# Design review: a nanobody against chorismate dehydratase

Target, chorismate dehydratase from an Acidobacteriota bacterium: MDTITRPRVSVVKYLNTAPLIWGMLKGDQQGKYHLDFTTPAKCADDLGRREAAVGIVPSIEYQRLDRLRVLPGCSIASKGAVKSVLLLSKVPVERVETVALDNSSRTSAALVRVLLQKFYSRPVSMTSADPEPRKMLLHADAALLIGDPALTFDGQGVMVYDLAAEWKKFTGLPFVFAVWAGHEDADLNRFCADFEASRDYGLAHIDDIACYYAPRLGLAPQAVKVYLKENIDYSLDEENRRGLELFYRLAHEIGIIPGAKAVQFACE

Starting nanobody, numbered sequentially along the chain: QVQLVESGGGLVRTGGSLRLSCAASGSSASFYYTKWYRQAPGLQREWIATINRFDFEVYASSVEGRFTGSRENEETVYLYLNNLEPEDTAVYYCEVRIKHKDENYWGQGTQVTVSS

All structures and changes in binding described here were predicted, not measured.

## Design 1: D55G

D55G, in the binder's CDR2, was computed to be neutral and was not kept. The aspartate had only grazed target R249, and glycine made no steady contact, so there was probably little to lose. Elsewhere, binder T50 gained packing against target G172.

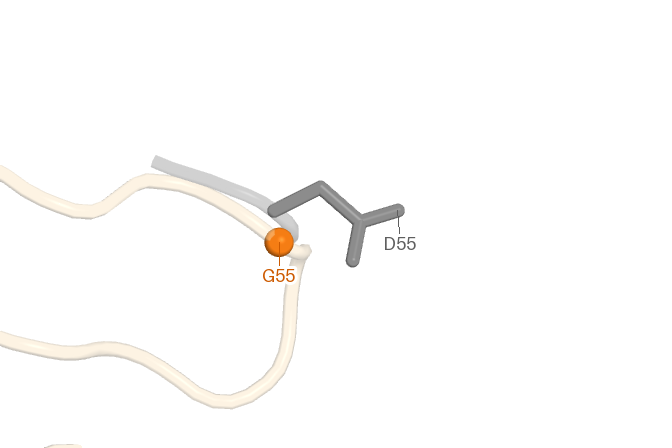
D55G, with the old side chain gray and the new one orange; target residues, blue in close-ups, are too distant to appear here. Here and below, any dashes link polar atoms that lie close in one sampled model; only those that persist from model to model count as bonds in the text.

## Design 2: Y33D

The CDR1 edit Y33D was computed to be strongly unfavorable. Tyrosine had rested against target K169, T171 and G172, and with aspartate the binder could not be placed reliably. An acid might seem suited to the nearby lysine, but the loss of the ring's broad surface probably mattered more.

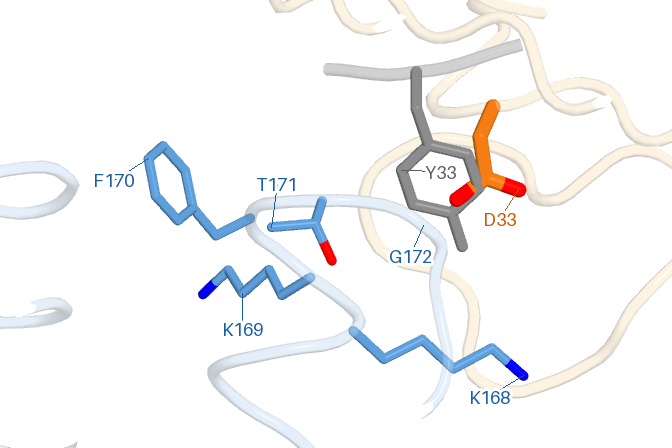
Y33D beside target K168, K169, F170, T171 and G172.

## Design 3: K35L, T50S and F54S

Together, K35L, T50S and F54S were computed to be highly unfavorable. Binder K35, although near the like charge of target K168, had formed a salt bridge with target E239 and a hydrogen bond to the backbone of G172. In CDR2, T50 had touched target L173, and F54 had covered target F119 and F170.

No dependable complex emerged. Leucine cannot make lysine's polar bonds and serine offers little packing surface, but the edits' effects could not be separated.

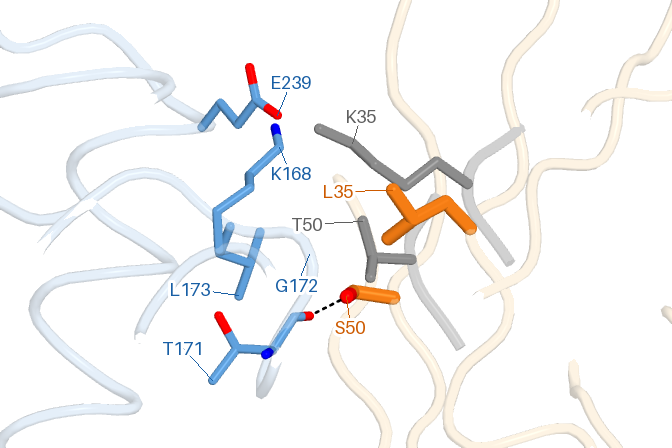
K35L and T50S with target K168, T171, G172, L173 and E239.

## Design 4: Y32I, Y33F and F54N

Combining Y32I, Y33F and F54N was computed to be very unfavorable and left the binding mode uncertain. All the replaced residues had lain along the target's K169 to G172 stretch, with binder Y32 against K169 and F170. Because two rings were removed as well, this did not show whether the hydroxyl of binder Y33 mattered.

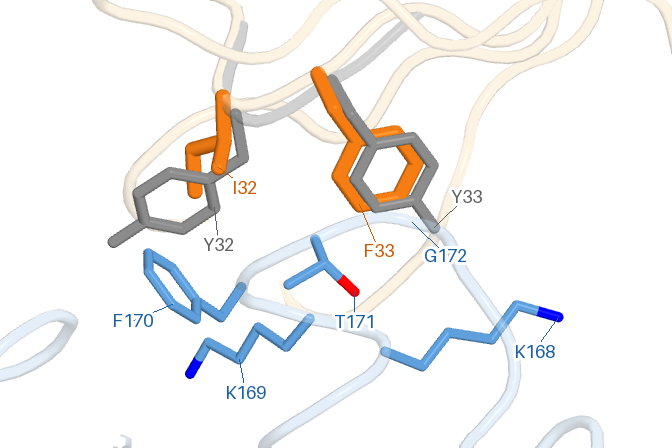
Y33F and Y32I beside target K168 through G172.

## Design 5: Y33L

On its own, Y33L was computed to be strongly unfavorable, with no well-defined placement on the target. Leucine is hydrophobic but shorter than tyrosine and branched. The surface formed by target K169, T171 and G172 therefore seemed to need more than hydrophobicity, perhaps a flat ring.

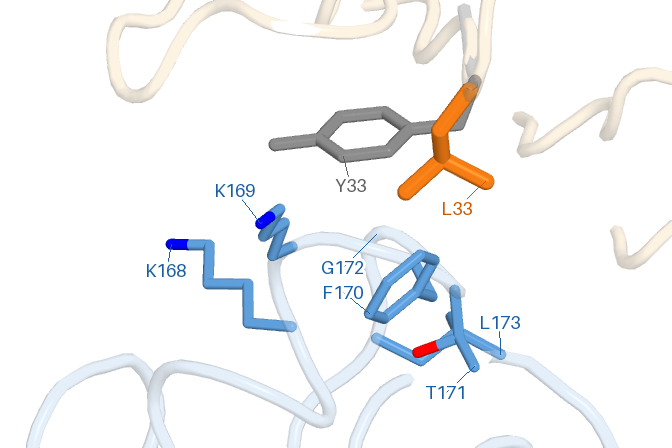
Y33L laid onto the earlier design's pose, with target K168 through L173.

## Design 6: V58W

In CDR2, V58W was computed to be unfavorable by a wide margin. Valine had fitted against target L173 and R242, whereas the tryptophan variant had no reliable pose. The large indole probably lacked room there.

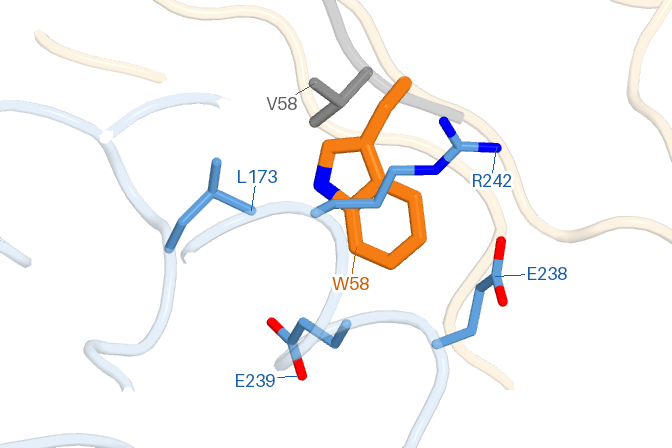
V58W with target L173, E238, E239 and R242.

## Design 7: Y33E

Y33E was computed to be highly unfavorable, leaving the starting nanobody as the best design so far. Glutamate reaches farther than aspartate, yet it too gave no convincing complex. Its extra length apparently could not replace the ring's packing on target K169, T171 and G172.

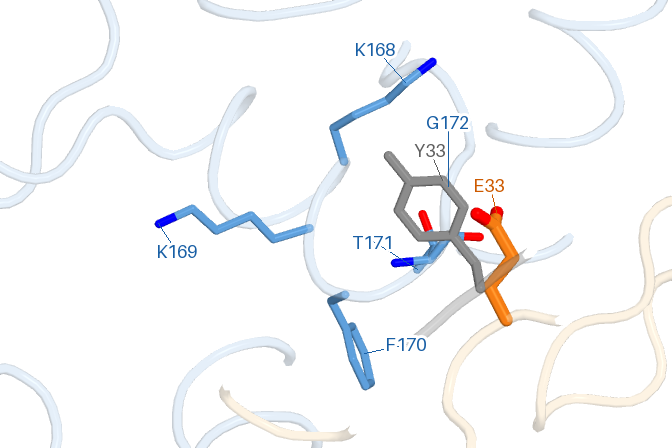
Y33E next to target K168 through G172.

## Design 8: R97Q

The CDR3 edit R97Q was computed to be favorable and was carried forward. Arginine had pressed against target K169, while glutamine only brushed it, so the benefit plausibly came from removing a positive charge beside a lysine.

Neighboring contacts also shifted. Binder Y32 exchanged target F170 for F119, binder Y33 exchanged target T171 for K168, and binder T50 picked up target G172.

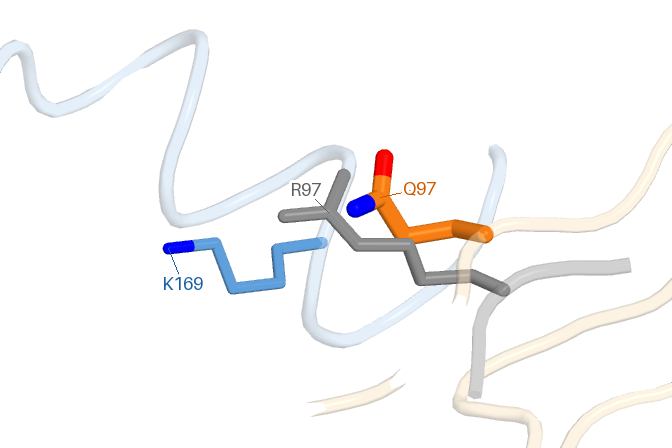
R97Q beside target K169.

## Design 9: Y32Q, Y33E and K35L

As a group, Y32Q, Y33E and K35L were computed to be very unfavorable, and the binder's position became uncertain. The edits stripped CDR1 of rings that had covered target F119, K168, K169 and G172, along with its salt bridge to target E239. Y33E had already been damaging alone, so the cost of the other edits remained unknown.

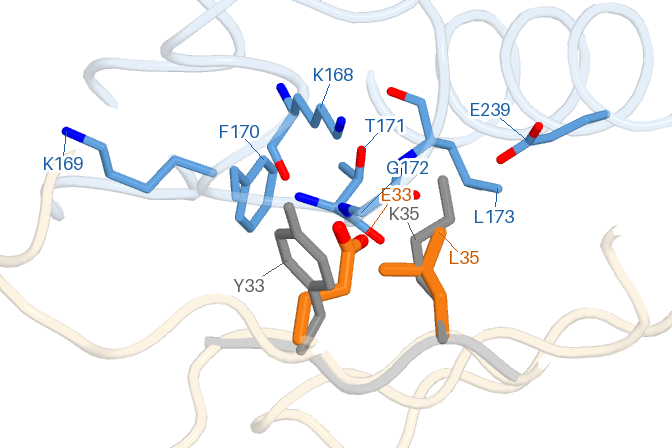
Y33E and K35L laid onto the earlier design's pose, with target K168 through L173 and E239.

## Design 10: F54I

F54I was computed to be favorable and gave the new best design so far. Phenylalanine had contacted target F119 and F170. Isoleucine kept F170, left F119, reached target L246 and L250, and made a backbone hydrogen bond with target R249. A branched aliphatic side chain seemed to nest better among these leucines.

Binder F56 meanwhile gave up target L250 for L173 and E245, and binder Y33 regained target T171.

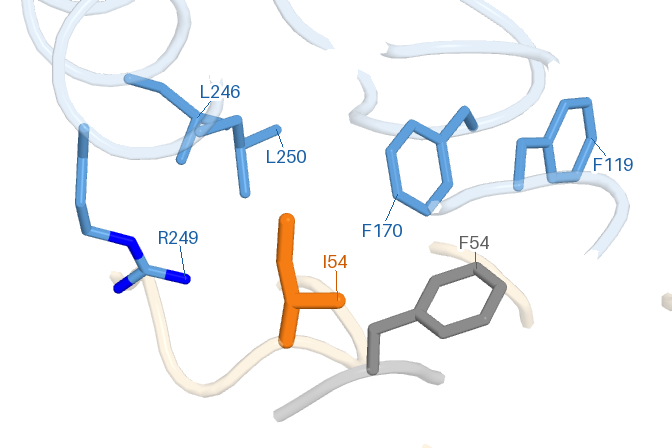
F54I among target F119, F170, L246, R249 and L250.

## Design 11: I54V

The conservative edit I54V was computed to be strongly unfavorable, so isoleucine stayed. Valine still touched target F170 and L246 but lost L250 and the backbone hydrogen bond with R249. Being one carbon smaller apparently left it unable to span this hydrophobic patch.

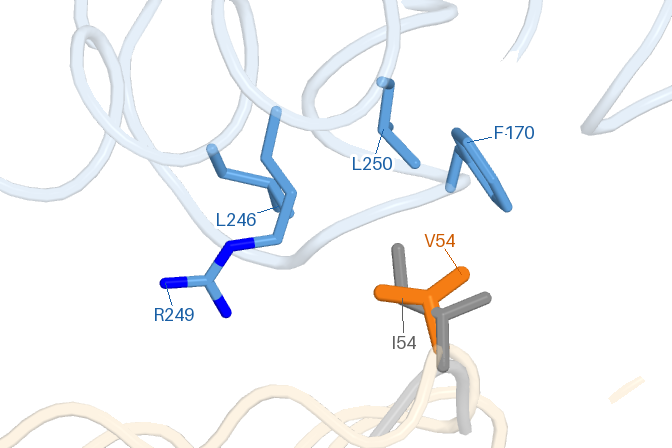
I54V with target F170, L246, R249 and L250.

## Design 12: Q97F

Q97F was computed to be favorable and was retained. Glutamine by then packed against target K169, as did the phenylalanine that replaced it. The ring may have offered the lysine's aliphatic stem a broader surface without restoring arginine's charge. Binder Y32 also regained target F170, and binder K99 reached target F119.

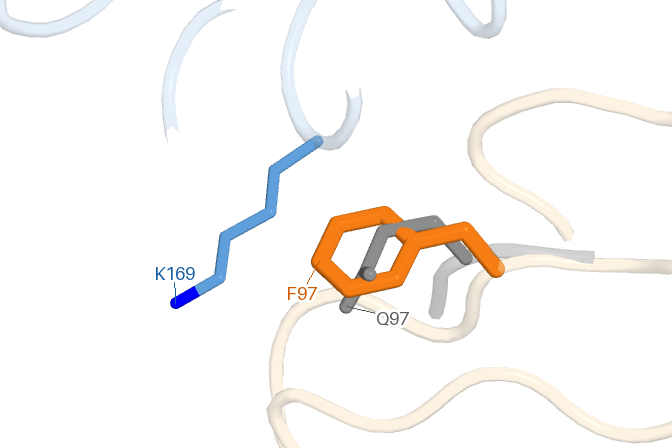
Q97F beside target K169.

## Design 13: Y32L, V58A and E103R

Made together, Y32L, V58A and E103R were computed to be favorable, and all were carried forward. Binder L32 kept target F119 and traded F170 for K169. Alanine preserved valine's contact with target R242, while binder position 103 had no lasting contact before or after.

Binder E57 gained a backbone hydrogen bond with target R242, and binder K99 lost target F119. The smaller alanine may have let CDR2 settle closer, but no single edit could be credited.

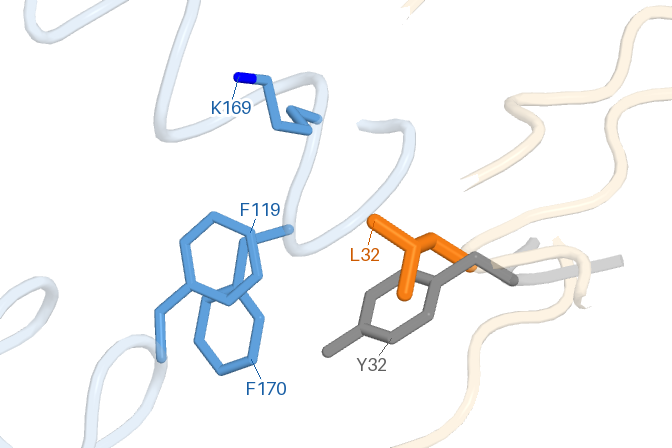
Y32L with target F119, K169 and F170.

## Design 14: L32F, Y33K and D55E

The combination of L32F, Y33K and D55E was computed to be highly unfavorable and yielded no trustworthy pose. Binder L32 had touched target F119 and K169, and binder D55 had made a backbone hydrogen bond with target R249. Y33K was the likeliest cause, though not isolated, because it put a positive charge where a ring had lain against target K168 and K169.

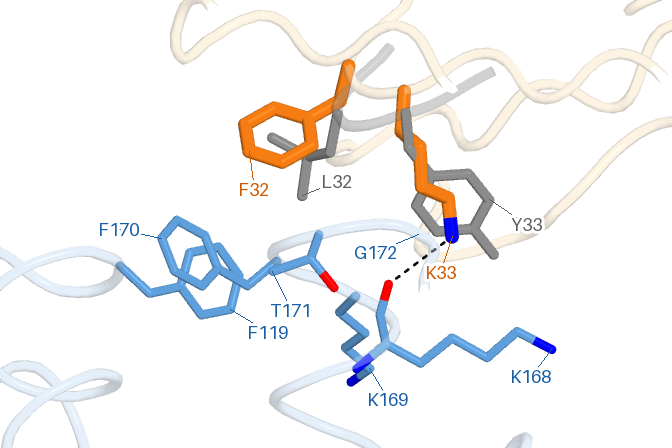
Y33K and L32F near target F119 and K168 through G172.

## Design 15: F56I

F56I was computed to be unfavorable and was dropped. Phenylalanine had spanned target L173, E245 and L246, whereas isoleucine touched L246 and R249. Binder I54 also lost target L246 and its hydrogen bond with R249, and binder Y33 lost target T171. A new backbone hydrogen bond between binder Y59 and target R242 apparently did not compensate. The substitution that had helped at position 54 thus did not transfer to 56.

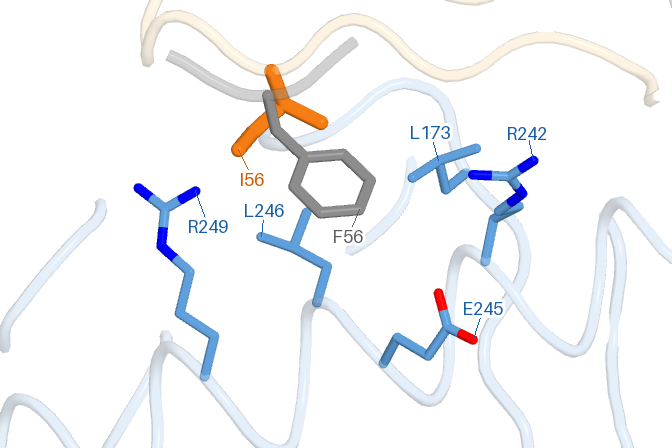
F56I with target L173, R242, E245, L246 and R249.

## Design 16: D55G

Applied to the best design so far, D55G was computed to be neutral and was not adopted. Binder positions 54 and 55 both lost their backbone hydrogen bonds with target R249, while binder F56 gained packing on it. Those bonds seemed replaceable, suggesting that I54V had suffered mainly from lost packing.

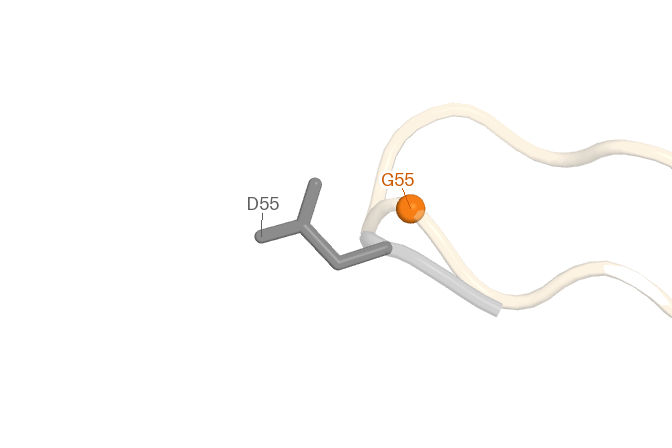
D55G, with no target residue near enough to be drawn.

## Design 17: Y59W

The CDR2 edit Y59W was computed to make essentially no difference, and tyrosine stayed. It had only skimmed target E238 and R242, and tryptophan merely skimmed R242. The side chain probably lay too far toward the edge for a larger ring to help.

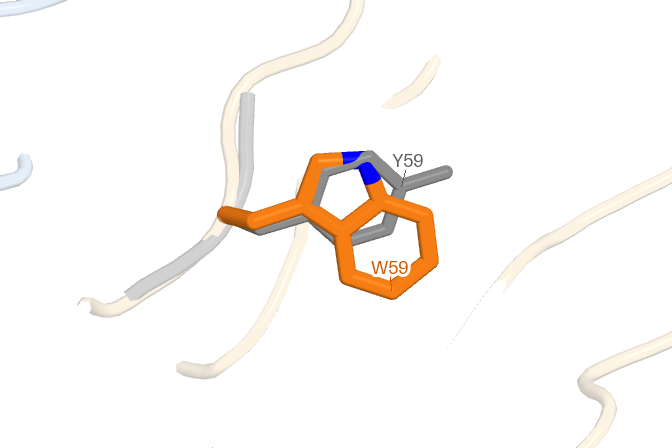
Y59W, with no target residue within drawing distance.

## The best design and what the target wanted

Design 13 was the best overall, carrying Y32L, F54I, V58A, R97F and E103R. Relative to the start, these edits were computed to be strongly favorable, and the interface was predicted with confidence.

Final sequence: QVQLVESGGGLVRTGGSLRLSCAASGSSASFLYTKWYRQAPGLQREWIATINRIDFEAYASSVEGRFTGSRENEETVYLYLNNLEPEDTAVYYCEVFIKHKDRNYWGQGTQVTVSS

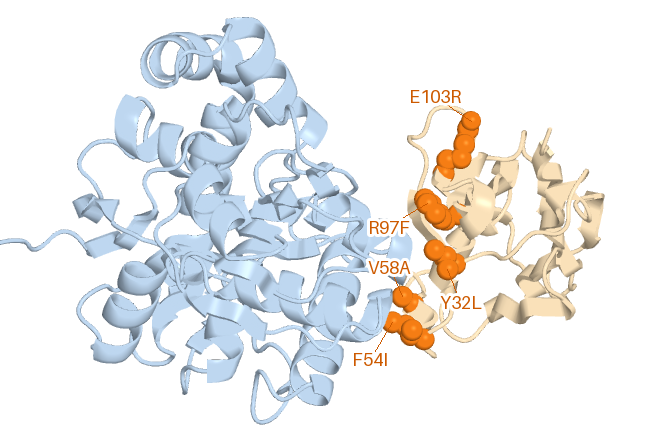
The final complex, with the target pale blue, the binder pale orange and side chains that differ from the start as orange spheres.

The predictions favored close packing along target K168 to L173 and the neighboring helix bearing L246 and L250. On the binder, that meant tyrosine at 33, isoleucine at 54 and phenylalanine at 56. Position 97 did best uncharged and aromatic against target K169. Position 58 suited a small residue beside target R242, and leucine was accepted at 32 against target F119.

Polar contacts surrounded this packing in the final model. Binder K35, E95 and D102 formed salt bridges with target E239, K168 and K169, respectively, and binder N52, E57 and S61 hydrogen-bonded to target T171, R242 and E238. None of these binder residues was edited alone, so their individual worth remained unknown.

The predictions disfavored acids or leucine at binder position 33, arginine at 97, shortening I54, replacing the ring of F56 with isoleucine, and bulk at 58. Glycine at 55 and tryptophan at 59 were tolerated but brought no computed gain.